The target is ABC transporter G family member 3 (ABCG3) from Arabidopsis thaliana.

Target sequence: IAWKDLTVTMKGKRKYSDKVVKSSNGYAFPGTMTVIMGPAKSGKSTLLRALAGRLPPSAKMYGEVFVNGSKSHMPYGSYGFVERETQLIGSLTVREFLYYSALLQLPGFLFQKRSVVEDAIQAMSLSDYANKLIGGHCYMKGLRSGERRRVSIARELVMRPHILFIDEPLYHLDSVSALLMMVTLKKLASMGCTLVFTIYQSSTEVFGLFDRICLLSNGNTLFFGETLACLQHFSNAGFPCPI

Starting minibinder sequence: SFEDLQELARKIIRLTRELMDAALLADQGDPEEALRKIEDLEREIEELEDKIGKYSPLRAKYLREEVEKLREWIEYIRKIIEELLRE

This is the structural model for those sequences.
Amino acid sequence: IAWKDLTVTMKGKRKYSDKVVKSSNGYAFPGTMTVIMGPAKSGKSTLLRALAGRLPPSAKMYGEVFVNGSKSHMPYGSYGFVERETQLIGSLTVREFLYYSALLQLPGFLFQKRSVVEDAIQAMSLSDYANKLIGGHCYMKGLRSGERRRVSIARELVMRPHILFIDEPLYHLDSVSALLMMVTLKKLASMGCTLVFTIYQSSTEVFGLFDRICLLSNGNTLFFGETLACLQHFSNAGFPCPI
Amino acid sequence: SFEDLQELARKIIRLTRELMDAALLADQGDPEEALRKIEDLEREIEELEDKIGKYSPLRAKYLREEVEKLREWIEYIRKIIEELLRE
């Protein structure tokens, strides 16, 4: 996937259209992790949604998005999009929840979908939790936040997407859970899935796992390139890398 | 009491598992027995709803939400089983 001169405007709270993303350029190679980084209101979620074709009706997109060299929309089932917060069903186990998701999205009966569910469980390192209750409230104890986040991603893997867009995969995770998430996503990318996701901030260990970085501030792309080139770019300019 | 609500939550969990067993049974080629299990589940969920209804809406909010999800799922599986029986 690639984007060129991508500008997104949103209807402001009053009468002005605000440019939320300003003439952004970038790309993501197959099987790699491309990270959109920036502070709150930098435009990172808007850029992510623009690339996925998930902009709200109040937004307008200008510029071009290319998939495999063609201007295209994302066909159903070719991509996954993981929201920042995902509704899970607490009375189901992890395996049951993934079966339920497969039943709603894929043709066939529940048992015929066993392989896609088991693949998603393995891909997100959920094997030890597969028969554990999801829970999520005081009457139904269950998974912790890191495990719940991996389940939300695994739900999208049931469709076997070629491209997976994730809004803040580290949201509300402690440092150990965040590292496990990134290692898991790196492995998923190496198996052929193209990952594009947003991150507010990262540790040095997590930063080293990214293949490419799109750094945003106030809608402007401050940097796009490989992780090592990012460090070199800011060092050459006399500023520390803003990670 | 909190413990009473936890027991109702455990019943929701058990009924959810019984629904999965019914779906698997239908897939394994016995949709008639699966439908009987669904009918039993529908009766048990009505009793469960009555018990949950004795608590204030605030205290039982999560349980009502879980039961509503279970009811929707039962209806979906029932329709699949009924289509299998028509063939």

All structures and effects on binding are computed, not measured.

In trial 1, the binder bearing Met20→Arg in helix 1 is predicted to engage the target less tightly than the starting design, which remains the running best. Neither is placed reliably on the target, so contacts cannot explain the difference.

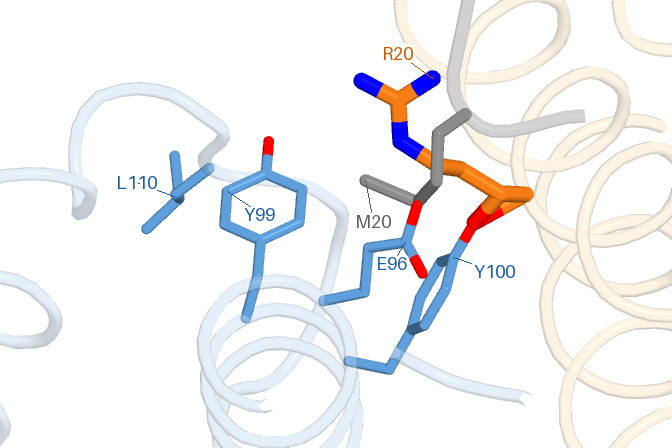
Met20→Arg, with the old side chain gray, the new one orange, and target Glu96, Tyr99, Tyr100 and Leu110 blue. In every panel, a dashed line is a polar contact in that particular model; the description keeps to bonds found in a majority of the models.

In trial 2, the computed outcome of Ile80→Trp in helix 3 is no real change in binding. The binder's placement stays uncertain with the larger side chain, and Ile80 is retained.

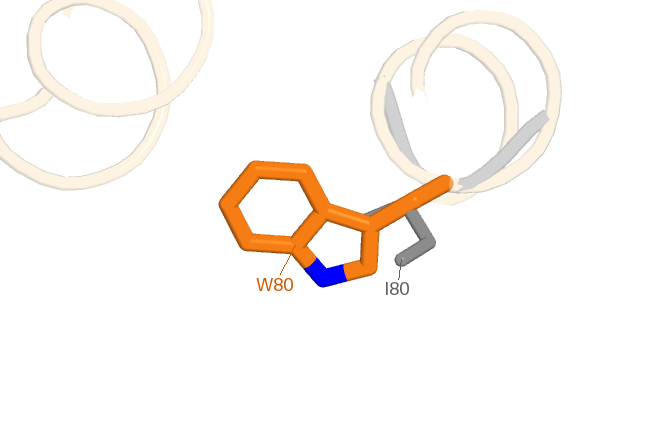
Ile80→Trp, with the old binder overlaid on the new pose and no target residue near enough to draw.

Trial 3 evaluates Met20→Phe, and the predicted verdict is a gain. The binder now adopts a defined pose, with Phe20 against target Ile89, Leu92, Tyr100 and Leu104. This hydrophobic patch plausibly suits an aromatic ring better than flexible methionine, and charged arginine least of all. The variant becomes the running best.

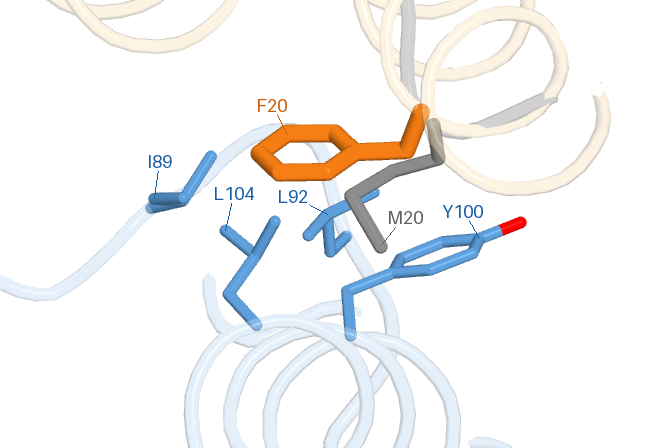
Met20→Phe among target Ile89, Leu92, Tyr100 and Leu104, with the old binder overlaid on the new pose.

Upon Arg17→His in helix 1, in trial 4, the modelled complex probably forms less readily. Binder Arg17 lies against target Glu96 and forms a salt bridge with it, whereas the variant has no dependable pose. Histidine, shorter and mostly uncharged, may be unable to sustain that pairing. Arg17 stays.

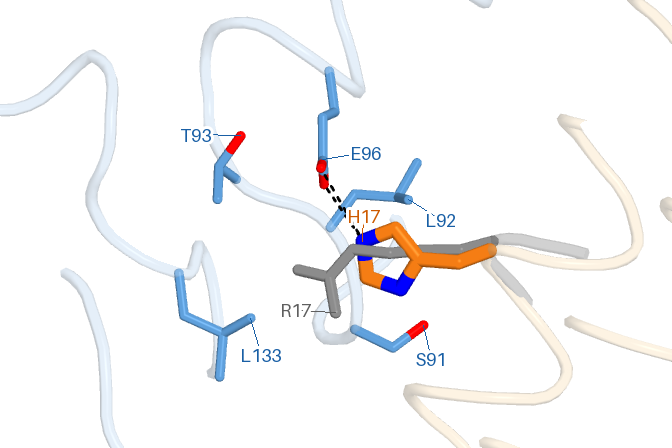
Arg17→His near target Ser91, Leu92, Thr93, Glu96 and Leu133.

With Asp27→Met installed in helix 1, trial 5 is expected to yield an equivalent binder. Asp27 only grazes target Leu103, while methionine rests against Leu103 and Leu104, and binder Glu72 gains a hydrogen bond to target Gln87. These additions may be offset as binder Ile13, Arg17 and Tyr62 lose packing against target Leu133, Glu96 and Tyr139, respectively. The substitution is not kept.

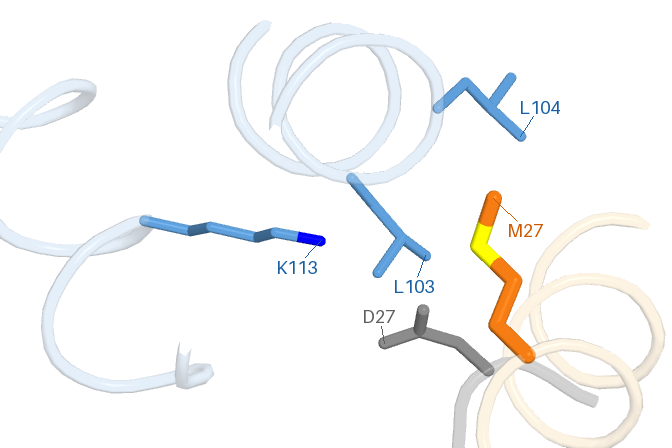
Asp27→Met near target Leu103, Leu104 and Lys113.

In trial 6, the binder bearing Asp27→Leu is predicted to engage the target about as tightly as the running best does. Leucine, like aspartate, merely brushes target Leu103, and binder Tyr62 and Lys69 no longer lie against target Tyr139 and Gln87. Hydrophobicity alone seems to add little here, and Asp27 remains.

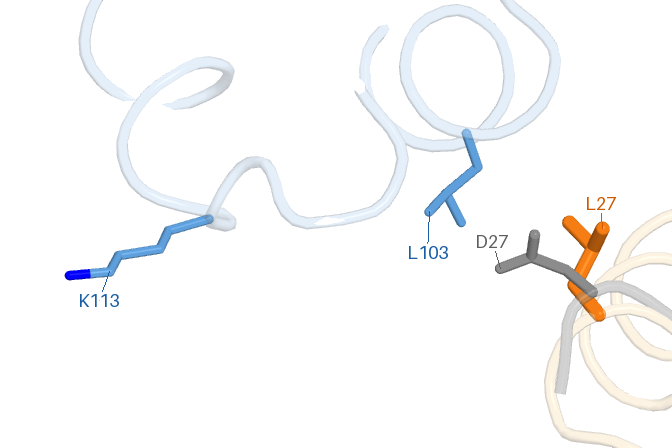
Asp27→Leu near target Leu103 and Lys113.

In trial 7, the computed outcome of Ala9→Thr in helix 1 is a loss of binding. Binder Ala9 nestles against target Tyr139 and Met140, and with threonine the pose becomes uncertain. The fit likely leaves too little room for a branched, polar side chain, so alanine is retained.

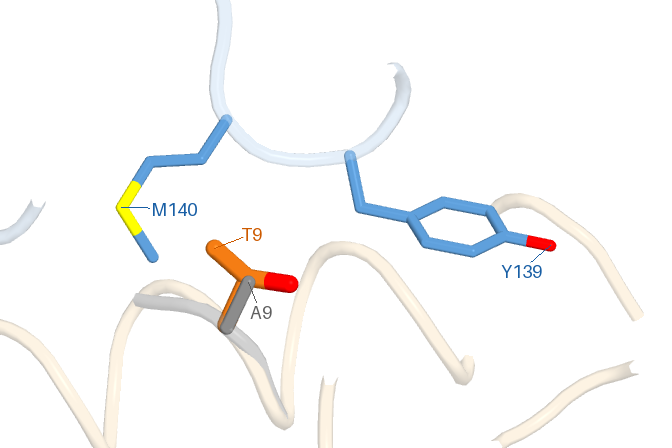
Ala9→Thr beside target Tyr139 and Met140.

Trial 8 evaluates Asp27→Lys, and the predicted verdict is a large gain. Lysine turns a marginal contact with target Leu103 into packing, although binder Lys69 loses its packing against target Gln87. Methionine also reached Leu103 without benefit, so the contacts do not explain the size of the effect. Lys27 joins Phe20 in the running best.

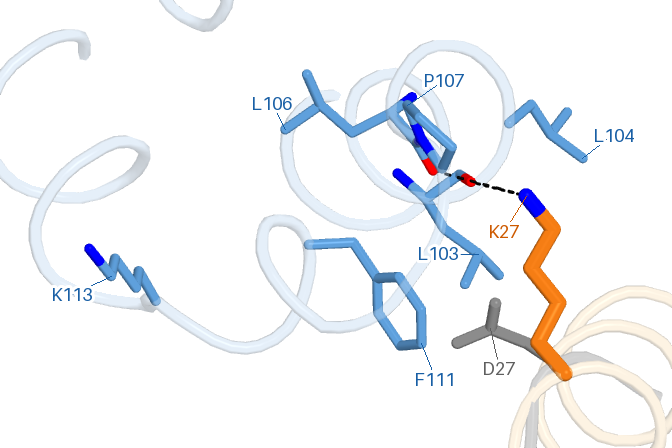
Asp27→Lys near target Leu103, Leu104, Leu106, Pro107, Phe111 and Lys113.

Upon Asp21→Lys in helix 1 and Tyr62→Trp in helix 3, in trial 9, the modelled complex forms less readily. Binder Asp21 hydrogen-bonds to target Tyr100, which lysine scarcely contacts. Binder Tyr62 spans target His137, Cys138 and Tyr139, but the bulkier tryptophan keeps only His137. Binder Glu66 also loses its hydrogen bond and packing with that histidine, and binder Ile13 draws away from target Leu133. A poorer fit to the target loop is plausible, though neither substitution is tested alone. Both are discarded.

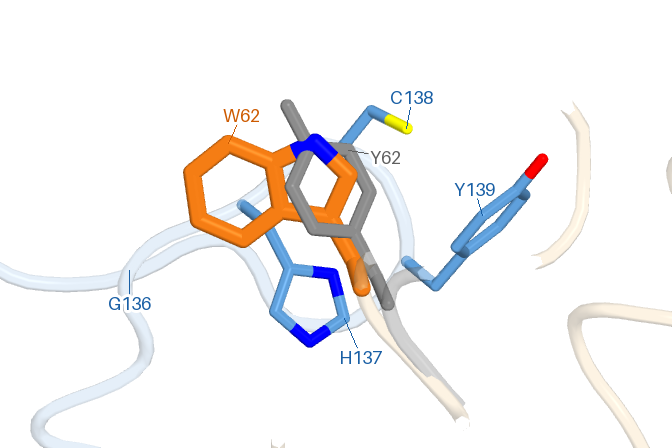
Tyr62→Trp beside target Gly136, His137, Cys138 and Tyr139.

With Asp21→Arg and Ala23→Leu installed in helix 1, trial 10 is expected to yield a superior binder. Arginine gives up the hydrogen bond to target Tyr100 and only skims that residue. Leucine lies against target Leu103 and Leu104, where alanine hardly reached the former, and binder Leu24 gains contact with target Tyr99. Wider hydrophobic coverage may outweigh the lost bond, but the two contributions are not separated. Both substitutions enter the running best.

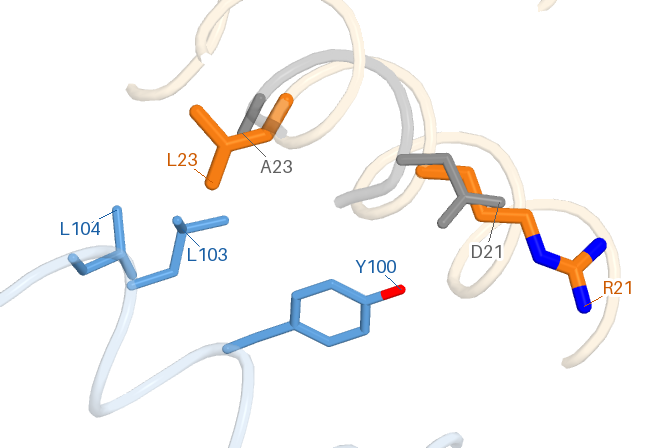
Ala23→Leu and Asp21→Arg near target Tyr100, Leu103 and Leu104.

In trial 11, the binder bearing Leu23→Ala and Lys27→Asp is predicted to engage the target far less tightly than the running best does. Alanine loses target Leu104 and most contact with Leu103, although aspartate still lies against Leu103. Binder Ile13, Thr16 and Arg17 lose packing against target Leu133, Ser91 and Glu96. New hydrogen bonds, from binder Thr16 to target Ser91 and binder Lys69 to the target Leu88 backbone, apparently do not compensate. The result supports Leu23 and Lys27 as a pair, and both stay.

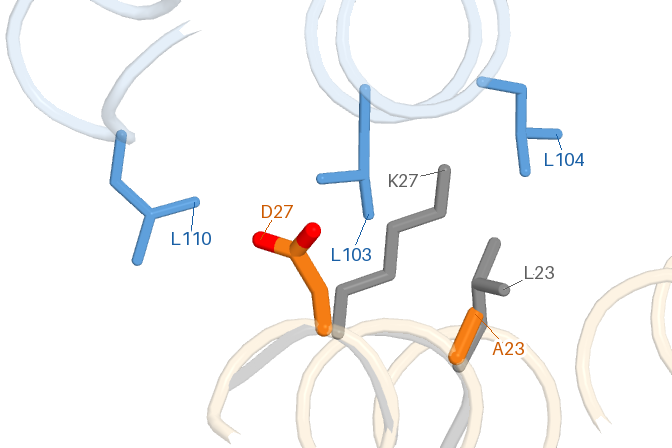
Lys27→Asp and Leu23→Ala near target Leu103, Leu104 and Leu110.

In trial 12, the computed outcome of Phe2→Ile in helix 1 is essentially unchanged binding. Phenylalanine contacts target Cys138 and Tyr139, and isoleucine only the latter. Binder Lys27 gains a hydrogen bond to the target Leu103 backbone, while binder Ile13, Arg17 and Leu24 lose packing against target Leu133, Glu96 and Tyr99. A ring seems dispensable here, but the running best keeps Phe2.

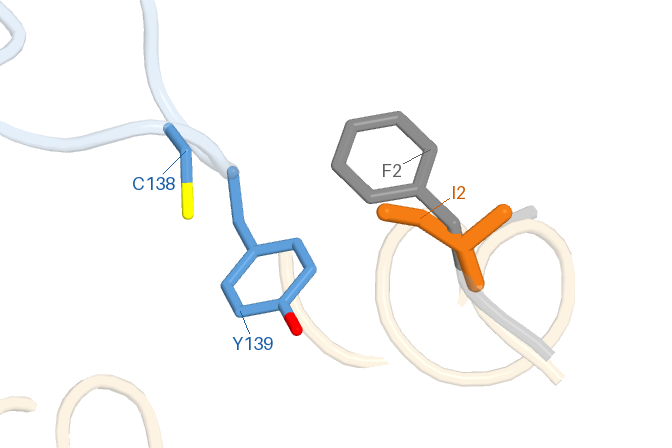
Phe2→Ile beside target Cys138 and Tyr139.

Trial 13 evaluates Lys27→Val, and the predicted verdict is neutral. Valine maintains contact with target Leu103 and adds Leu110, while binder Leu24 loses target Tyr99. Positive charge at binder position 27 therefore appears unnecessary, at least with Arg21 and Leu23 present. Lys27 is carried forward.

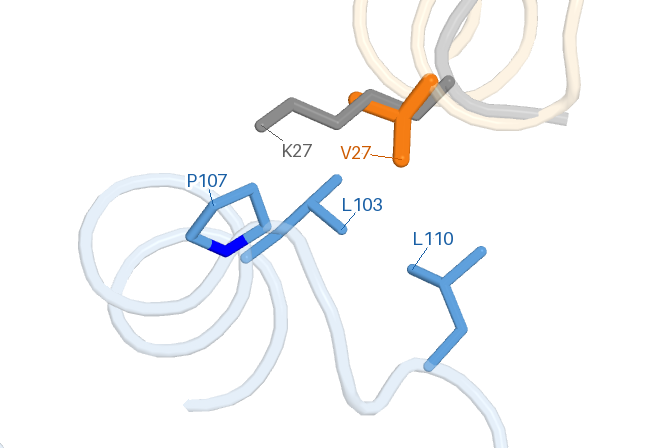
Lys27→Val near target Leu103, Pro107 and Leu110.

Upon Arg17→Tyr, in trial 14, the modelled complex forms far less readily. The salt bridge to target Glu96 gives way to a glancing contact. Binder Ala9 and Ile12 also lose target Met140, and binder Ile13 loses target Leu133, though binder Lys69 gains a hydrogen bond to target Gln87. Together with the histidine variant, this suggests that the charge pair helps seat helix 1. Arg17 is retained.

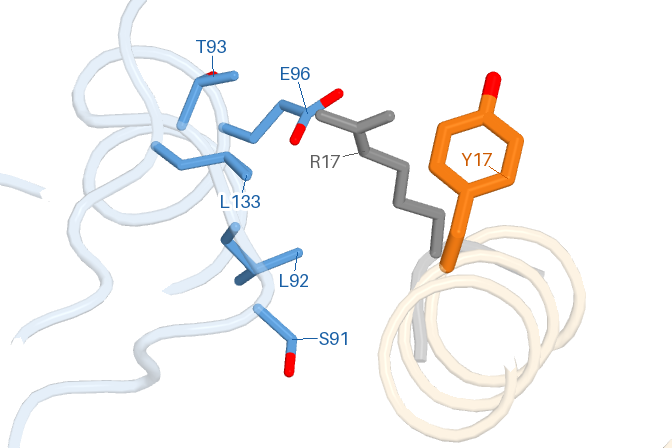
Arg17→Tyr near target Ser91, Leu92, Thr93, Glu96 and Leu133.

The best design overall is that of trial 10, carrying Met20→Phe, Asp21→Arg, Ala23→Leu and Asp27→Lys. Its interface is modelled with confidence, and it is predicted to bind far better than the starting design.

Final sequence: SFEDLQELARKIIRLTRELFRALLLAKQGDPEEALRKIEDLEREIEELEDKIGKYSPLRAKYLREEVEKLREWIEYIRKIIEELLRE

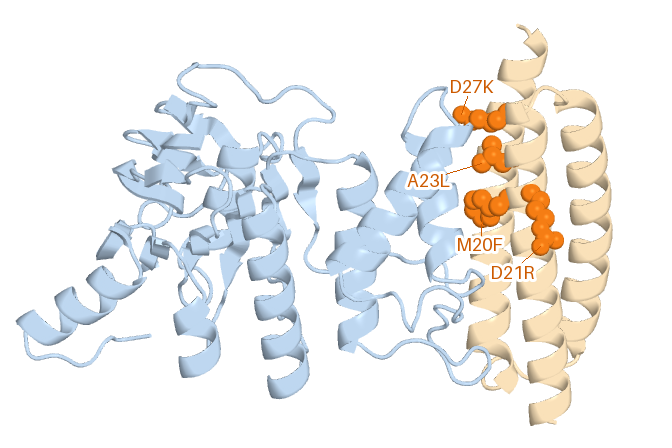
The final complex, with the target pale blue, the binder pale orange, and side chains that differ from the start as orange spheres.

The predictions favor a binder whose helix 1 covers the target's hydrophobic surface. Binder position 20 suits phenylalanine, against target Ile89, Leu92, Tyr100 and Leu104, and position 17 suits arginine, paired with target Glu96. Binder Leu23 and Leu24 extend coverage over target Tyr99, Leu103, Leu104 and Leu110. At binder position 27, lysine is favored over aspartate, and valine serves equally in the final background.

Against the target loop from His137 to Met140, the favored design presents a small Ala9 and hydrophobic residues at positions 2, 5, 12 and 13, with Tyr62, Leu63 and a hydrogen-bonding Glu66 from helix 3. Binder Trp73 adds contact with target Ile89 and Leu104. Most of these supporting positions are untested by substitution.

The predictions disfavor binder arginine at 20, threonine at 9, and tyrosine or probably histidine at 17, as well as Lys21 combined with Trp62, and Ala23 combined with Asp27.